# A nanobody against the tRNA-binding domain of methionine–tRNA ligase

The target was the tRNA-binding domain of methionine–tRNA ligase from Parabacteroides distasonis.

Target sequence: DFMKLDIRVGTVLECVKVPKADKLLQFRIDDGLEKRTIVSGIAQHYKPEELVGKQVCFIANLAPRKLKGIVSEGMILSAENFDGKLAVITPEKEVKPGSEVK

Starting nanobody, numbered sequentially like the target: QVQLVESGGGVVQAGGSLRLSCAASGSTFSIIRMAWYRQAPGNVRRLVAAIGSSGSSTNYEDSVRGRFTISRDNAENTVSLQMNSLKPEDTAIYYCNVVAVLTETFVGVLSWGQGTQVTVSS

The two are predicted to dock like this:
């Protein structure tokens, strides 16, 4: 019953800080189907305005989870160095929202 | 708990058509997304088509675009996949998938059906 992660590219439509949660950003992602909400703990690495319009990779097949009162539908992929620098994973060239990462 | 029942699979000649159906039942829920995945022998389960909460937003795997149509009936909580111009490469077990939030608890669920076999002979 092992299920492979369904990793997709989405375009960040909106990004805002989560009130009273200094580490959380709330994303509205064009996932190729609809707008999808994802909450991610990368606020100390990115200002919201840096991310709007960017494409990110995310795990699409996770059960929704409630975080600080927000229903989150996935996980944005990042790479983090030992020294704490973090970068979101993005396609090298622009692709259609909802494209599969394989 | 959301239970899914698939139907409509079978054996068909290349060029033929099949219509798969999946009915969702159980606890009171709000469906976010419905989808069909398929798993060919020796391969992983992969997305075929998805339909959003409104019923008008759809997405398709490139190999089925133009041949398959996903639709949903909100009154019956069903999702269907009309499969036209079937090819031997479409042979697989097809699985219904539903992402929902239970209305009383706000718990998110991701549920799978048991699968229905589609076999396309040349």
């Amino acid at each position: 019953d092992f299920m492979k992660l369904d990793i997709r590219v989405g375009t960040v439509l909106e990004c805002v800080k989560v009130p009273k949660a200094d580490k959380l950003l709330q994303f509205r992602i064009d996932d190729g189907l609809e707008k999808r909400t994802i909450v991610s703990g990368i606020a100390q690495h990115y200002k919201p305005e840096e991310l709007v319009g960017k494409q990110v990779c995310f795990i699409a097949n996770l059960a929704p989870r409630k975080l600080k009162g927000i229903v989150s539908e996935g996980m944005i992929l990042s790479a983090e160095n030992f020294d704490g620098k973090l970068a979101v994973i993005t396609p090298e060239k622009e692709v259609k929202p909802g494209s599969e990462v394989k | 708990q959301v239970q899914l029942v698939e139907s409509g699979g079978g054996v068909v000649q290349a060029g033929g058509s099949l219509r798969l159906s999946c009915a969702a039942s159980g606890s009171t829920f709000s469906i976010i997304r419905m989808a069909w995945y398929r798993q060919a022998p020796g391969n992983v389960r992969r997305l075929v088509a998805a339909i959003g909460s409104s019923g008008s937003s759809t997405n398709y795997e490139d190999s089925v675009r133009g041949r398959f149509t996903i639709s949903r009936d909100n009154a019956e909580n069903t999702v269907s996949l009309q499969m036209n111009s079937l090819k031997p490469e479409d042979t697989a077990i097809y699985y219904c998938n539903v992402v929902a939030v239970l209305t009383e608890t706000f718990v998110g669920v991701l549920s799978w059906g048991q699968g229905t076999q589609v076999t396309v002979s040349s």

All structures and binding effects were predicted by computer rather than measured.

## 1. Ile32 and Ile51

With lysine in place of Ile32 and valine in place of Ile51, predicted binding improved. In CDR1, isoleucine had rested against target Glu73; lysine kept that contact and added a salt bridge. Position 51, in CDR2, only grazed target Leu33 before and after, while framework Leu47 lost its packing against target Arg8. The charge pair was the likeliest benefit, though neither edit was tested alone. This variant became the working design.

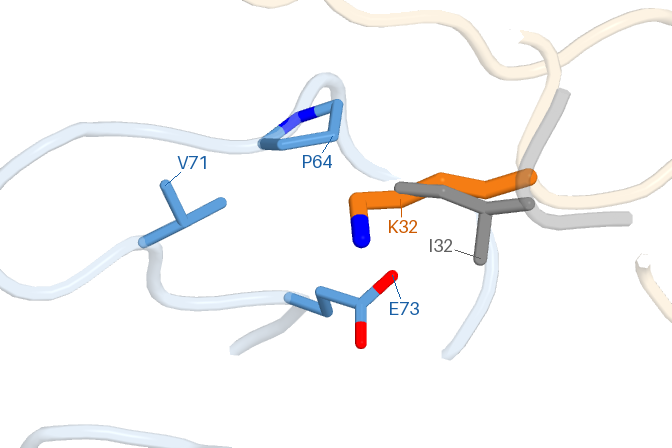
Lysine in place of Ile32 near target Pro64, Val71 and Glu73, with the old side chain gray, the new one orange and target residues blue. Here and below, any dashes link polar atoms that lie close in one sampled model; only those that persist from model to model count as bonds in the text.

## 2. Lys32 and Leu110

Under threonine in place of Lys32 and phenylalanine in place of Leu110, predicted affinity fell sharply, and no reliable complex emerged. Threonine could not supply the charge that had paired with target Glu73. In CDR3, phenylalanine may have crowded target Asn61, Leu62 and Ala63, where leucine had lain. Both edits were discarded.

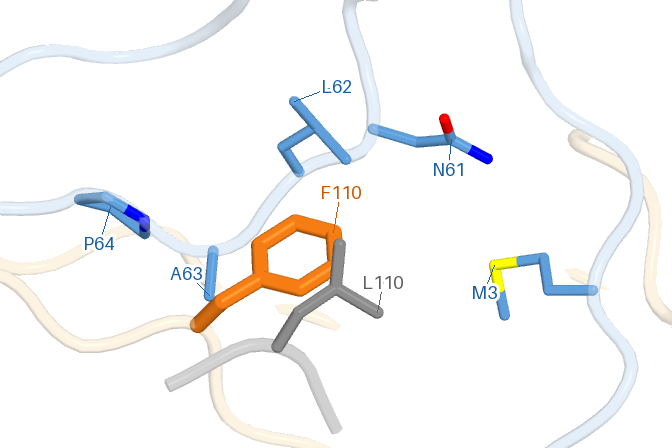
Phenylalanine in place of Leu110, with target Asn61, Leu62 and Ala63.

## 3. Leu110

The variant with alanine in place of Leu110 was predicted to bind more favorably than the working design and replaced it. Leucine had spanned target Asn61 to Ala63, whereas alanine packed against Ala63 alone. Elsewhere, binder Arg33 gained a salt bridge to target Asp6 and binder Tyr37 settled against the same residue, although binder Ser57 lost a hydrogen bond to the backbone of target Leu33. The smaller side chain perhaps let the nanobody seat differently.

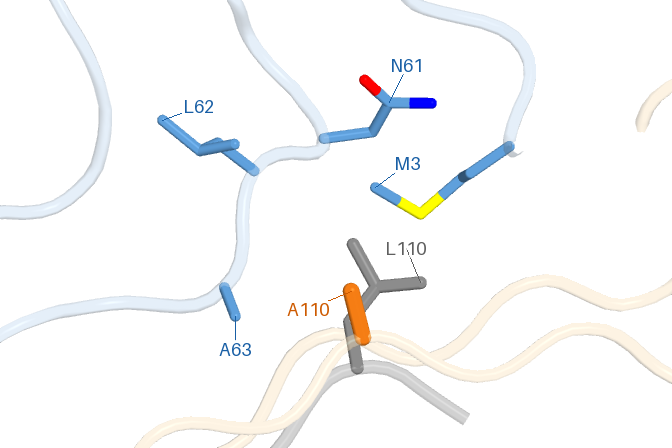
Alanine in place of Leu110, with target Met3, Asn61, Leu62 and Ala63.

## 4. Ala50 and Gly108

A variant with tyrosine in place of Ala50 and lysine in place of Gly108 was built from the working design. It was predicted to be much the weaker binder, with no dependable binding geometry. Ala50 in CDR2 had brushed target Leu33, and Gly108 in CDR3 had skimmed target Ala63 and Pro64. Either site may have lacked room for a large side chain, and neither edit was kept.

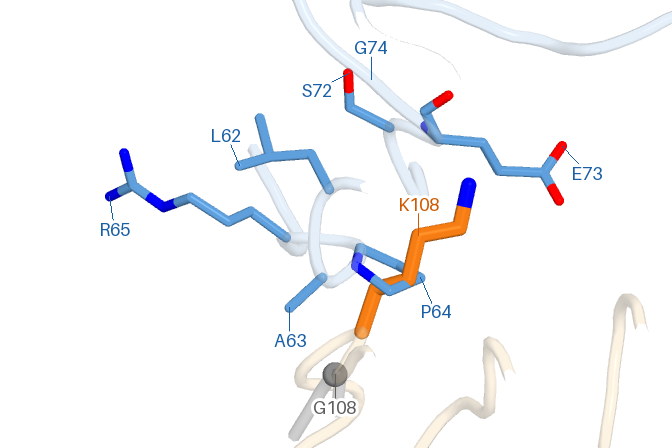
Lysine in place of Gly108, overlaid on the earlier pose near target Ala63, Pro64 and Arg65.

## 5. Lys32, Arg33 and Val109

Putting arginine in place of Lys32, lysine in place of Arg33 and leucine in place of Val109 brought a large predicted loss, leaving the pose uncertain. By then Lys32 only grazed target Glu34, Pro64 and Glu73, while Val109 brushed target Ala63 and Pro64. Arg33 had paired with target Asp6, despite the nearby positive charge of target Arg36. The edits preserved charge, so shape or hydrogen-bond geometry may have mattered. All were dropped.

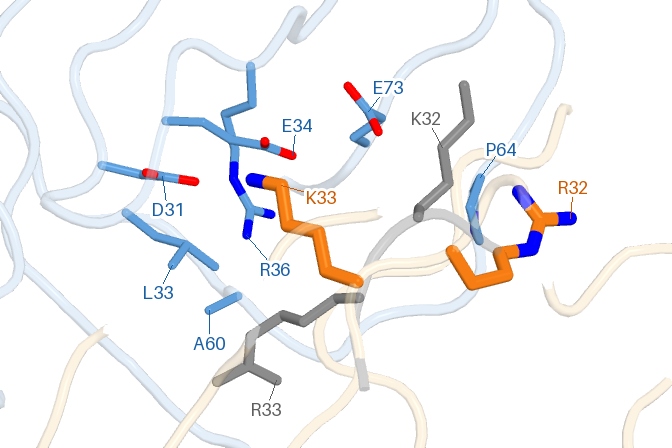
Arginine in place of Lys32 and lysine in place of Arg33, overlaid on the earlier pose near target Glu34, Arg36 and Glu73.

## 6. Val109

Under threonine in place of Val109, computed affinity held roughly steady. Both residues made only glancing contact with target Ala63 and Pro64, suggesting that a hydroxyl was tolerated as long as the branched shape remained. The working design retained valine.

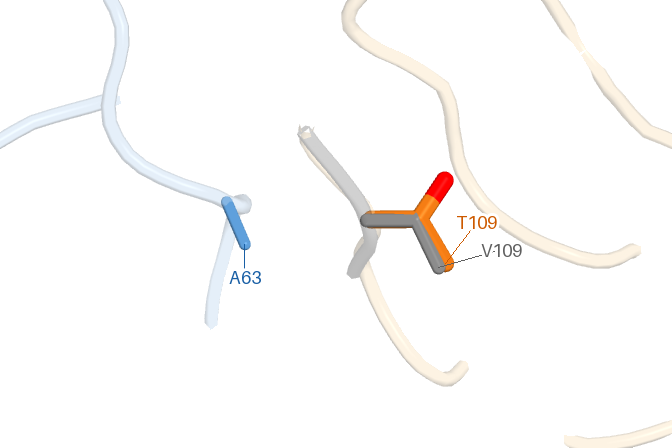
Threonine in place of Val109, with target Ala63.

## 7. Ala100

The variant with asparagine in place of Ala100 was predicted to bind far less favorably and could not be placed with confidence. This CDR3 alanine had scarcely reached target Pro64, so its contacts did not explain the loss. A larger side chain may have disturbed the loop itself. Alanine stayed.

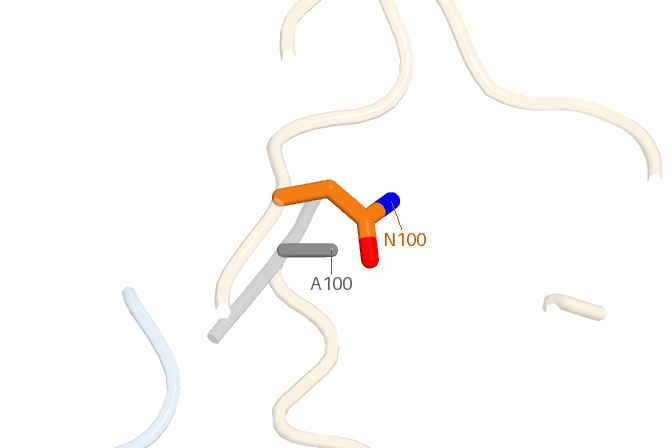
Asparagine in place of Ala100, with no target residue close enough to be drawn.

## 8. Ala110

The variant with glycine in place of Ala110 was the weaker binder in the model and was set aside. Packing against target Ala63 gave way to faint contact with it and Asn61, although binder Arg33 gained packing against target Leu33. Alanine apparently offered useful contact without leucine's bulk or glycine's flexibility.

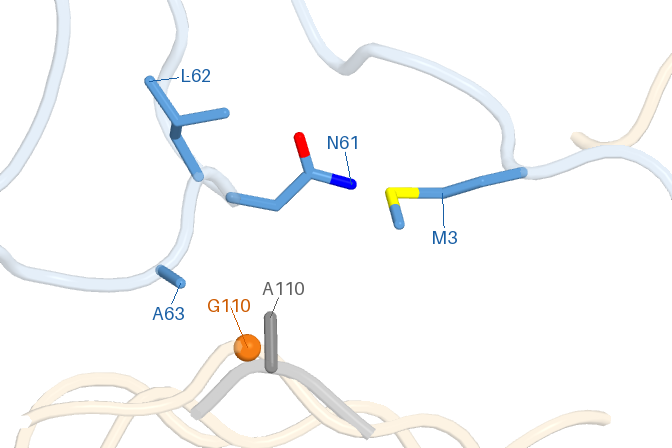
Glycine in place of Ala110, with target Asn61, Leu62 and Ala63.

## 9. Ala50

With glycine in place of Ala50, the predicted result was a severe loss of binding and no trustworthy pose. The light touch on target Leu33 hardly accounted for this. Since the tyrosine-containing variant had also fared badly, alanine may have been the size that best supported the local structure. It was retained.

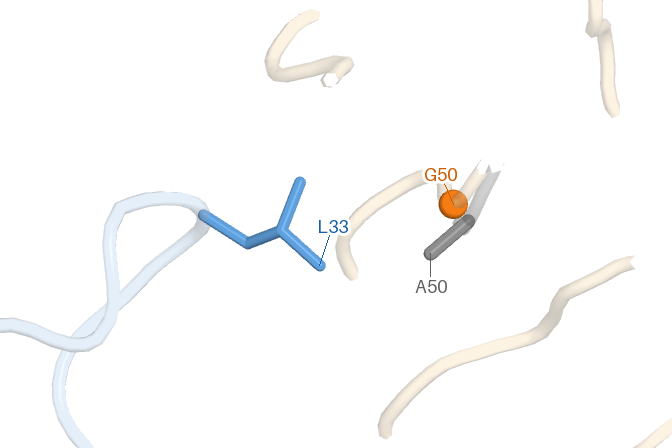
Glycine in place of Ala50, with target Leu33.

## 10. Val99

Under isoleucine in place of Val99, predicted affinity rose, and the edit joined the working design. Both CDR3 side chains lay against target Asn61 and Pro64. The added carbon probably filled that space more fully while preserving valine's branching next to the backbone.

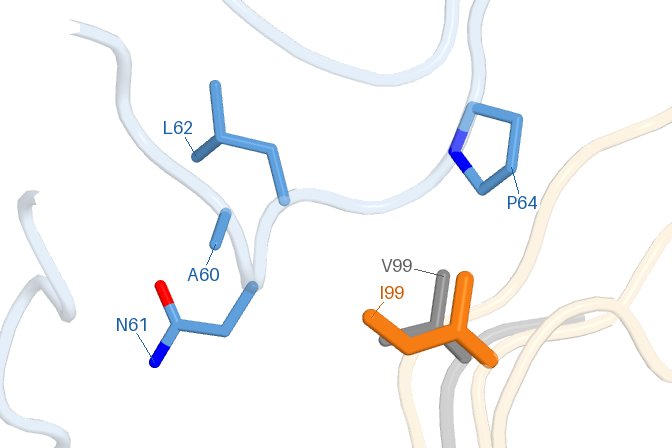
Isoleucine in place of Val99, with target Ala60, Asn61, Leu62 and Pro64.

## 11. Lys32, Phe106 and Val109

The variant with threonine in place of Lys32, valine in place of Phe106 and threonine in place of Val109 was computed to bind far less favorably and was dropped. The contacts offered little explanation. Position 32 still grazed target Glu34 and Glu73, and position 109 still brushed target Ala63 and Pro64. In CDR3, Val106 even packed against target Lys66 and Val71, where phenylalanine had only skimmed Lys66. Thr109 had been neutral earlier, so suspicion fell on the lost charge or aromatic ring.

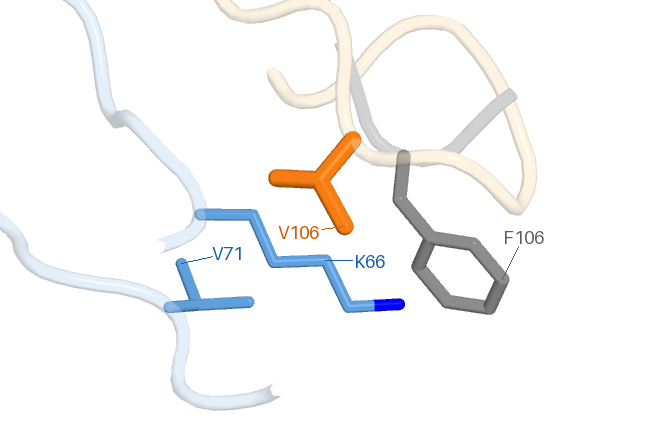
Valine in place of Phe106, with target Lys66 and Val71.

## 12. Gly52, Ser53 and Ile99

Arginine in place of Gly52, tyrosine in place of Ser53 and proline in place of Ile99 gave a much weaker predicted binder with no credible pose. In CDR2, Gly52 had just reached target Leu33 and Glu34, and Ser53 had made hydrogen bonds to Glu34, one involving backbone. Crowding there, or proline distorting the segment against target Asn61 and Pro64, could have been responsible. None of the edits was adopted.

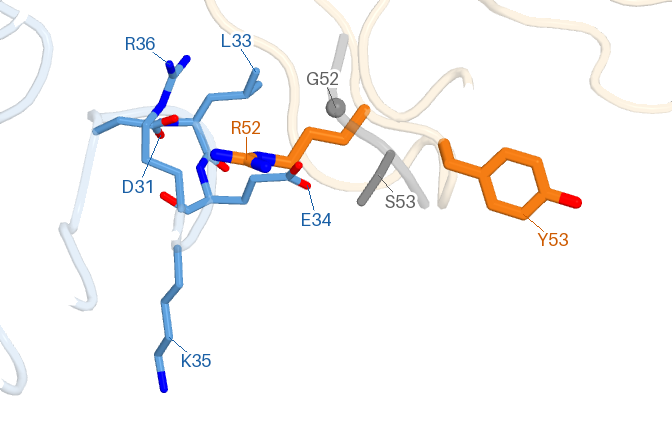
Arginine in place of Gly52 and tyrosine in place of Ser53, overlaid on the earlier pose near target Leu33, Glu34 and Lys35.

## 13. Ser53 and Gly108

Introducing alanine in place of Ser53 and proline in place of Gly108 caused a steep predicted loss, and the binding mode was unresolved. Alanine had no hydroxyl to offer target Glu34, and proline would have restricted the backbone beside target Ala63 and Pro64. Either could have mattered, and the working design stood.

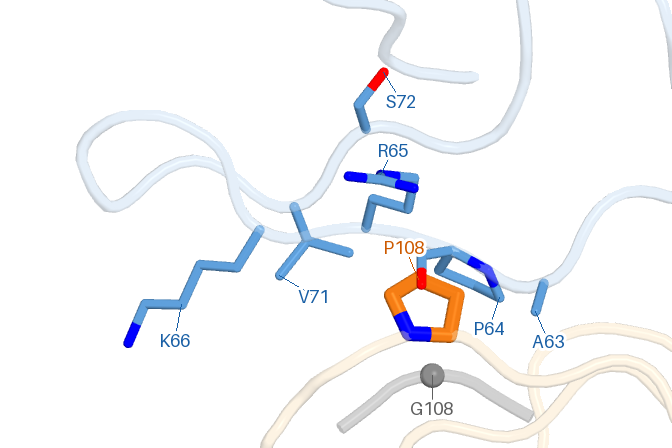
Proline in place of Gly108, overlaid on the earlier pose near target Ala63, Pro64 and Arg65.

## 14. Ser53, Asn59 and Val107

Under arginine in place of Ser53, tryptophan in place of Asn59 and threonine in place of Val107, computed affinity went up. Arg53 kept the backbone hydrogen bond with target Glu34, packed against it and formed salt bridges to both Glu34 and target Glu73. In CDR2, Trp59 exchanged asparagine's packing on target Leu33 for light contact with target Arg8, Gly32, Leu33 and Gly98. Position 107 in CDR3 made no lasting contact either way, and binder Arg33 lost its bridge to target Asp6. Arginine's reach to both carboxylates was the most plausible benefit, though it was not isolated. All three edits were carried forward.

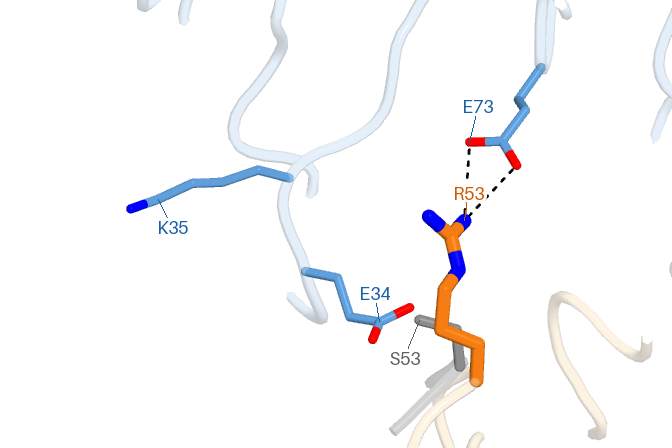
Arginine in place of Ser53, with target Glu34, Lys35 and Glu73.

## 15. Arg33 and Arg53

The variant with lysine in place of both Arg33 and Arg53 was predicted to bind far less favorably and was not retained. Lys33, like arginine, lay against target Leu33 and near target Arg36. Lys53, however, lost the hydrogen bond and the bridges to target Glu34 and Glu73, merely grazing Glu34. This suggested that charge alone could not replace arginine's longer reach and broad guanidinium group.

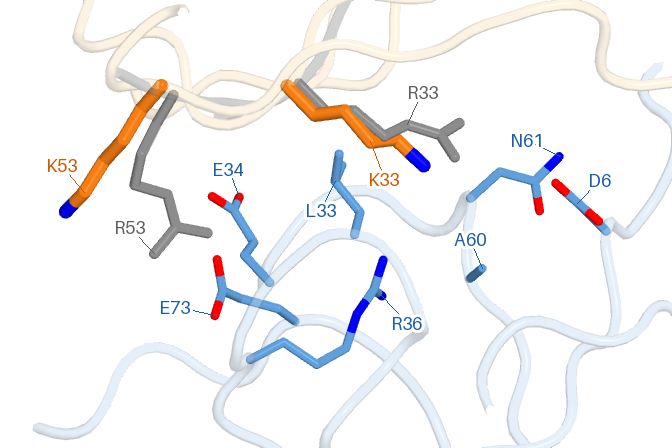
Lysine in place of Arg33 and Arg53, with target Leu33, Glu34, Arg36 and Glu73.

## 16. Val109

Built with glycine in place of Val109, the next variant was a far weaker predicted binder whose position remained uncertain. Valine's slight contact with target Ala63 and Pro64 explained little. Given the tolerance of threonine, a branched side chain may have served to brace CDR3. Valine was kept.

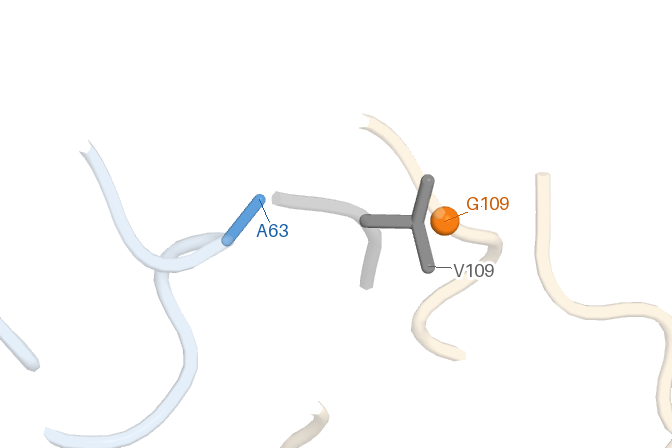
Glycine in place of Val109, with target Ala63.

## 17. Ile99 and Ala100

With leucine in place of both Ile99 and Ala100, the model predicted a large loss and gave no reliable complex. Shifting the branch at position 99 may have spoiled the fit against target Asn61 and Pro64. Alternatively, position 100, at the edge of Pro64, may have lacked room, as asparagine had suggested. Both edits were discarded.

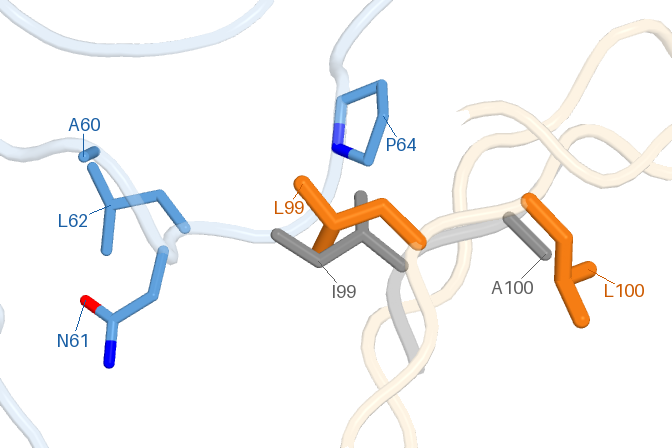
Leucine in place of Ile99 and Ala100, with target Asn61, Leu62 and Pro64.

## 18. Gly52 and Arg53

Under leucine in place of Gly52 and tyrosine in place of Arg53, predicted affinity dropped steeply, with no convincing pose. Tyrosine could not reproduce the salt bridges to target Glu34 and Glu73, and leucine added bulk where glycine had skimmed target Leu33 and Glu34. Their effects could not be separated, and neither was kept.

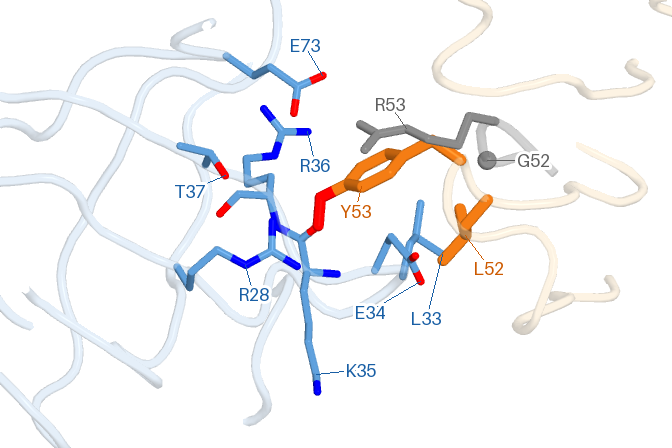
Leucine in place of Gly52 and tyrosine in place of Arg53, with target Leu33, Glu34 and Glu73.

## The final design and the target's preferences

Variant 14 was the best overall, with a confidently modelled interface and far better predicted binding than the start. It carried the new residues Lys32, Val51, Arg53, Trp59, Ile99, Thr107 and Ala110.

Final sequence: QVQLVESGGGVVQAGGSLRLSCAASGSTFSIKRMAWYRQAPGNVRRLVAAVGRSGSSTWYEDSVRGRFTISRDNAENTVSLQMNSLKPEDTAIYYCNVIAVLTETFTGVASWGQGTQVTVSS

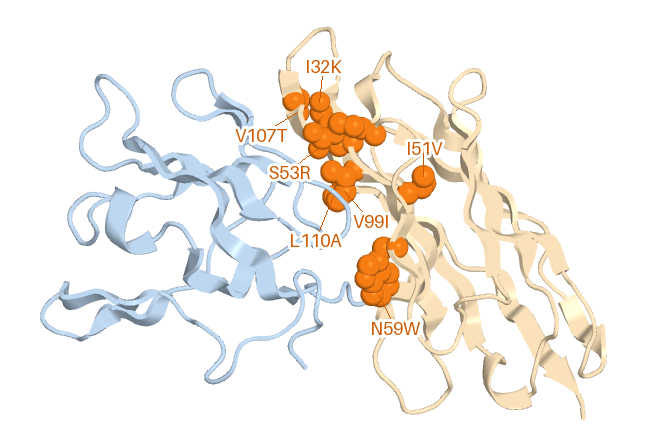
The final complex, with the target pale blue, the binder pale orange and side chains that differ from the start as orange spheres.

The predictions favored arginine at binder position 53, spanning target Glu34 and Glu73, with binder Arg33 and Ser57 against target Leu33. Along the target's Asn61–Lys66 stretch, they favored closely fitted nonpolar side chains from CDR3: Ile99 against Asn61 and Pro64, Val101 against Pro64, Phe106 against Lys66 and the small Ala110 against Ala63. The unedited framework residues Tyr37, Val44, Leu47 and Trp112 met target Asp6, Lys4, Arg8 and Met3, respectively.

The predictions argued against glycine at binder positions 50, 109 and 110, and against asparagine at 100. Less certainly, because the edits came in combination, they disfavored bulk at 50, 52, 100 and 108, replacing Lys32, and exchanging interface arginines for lysine.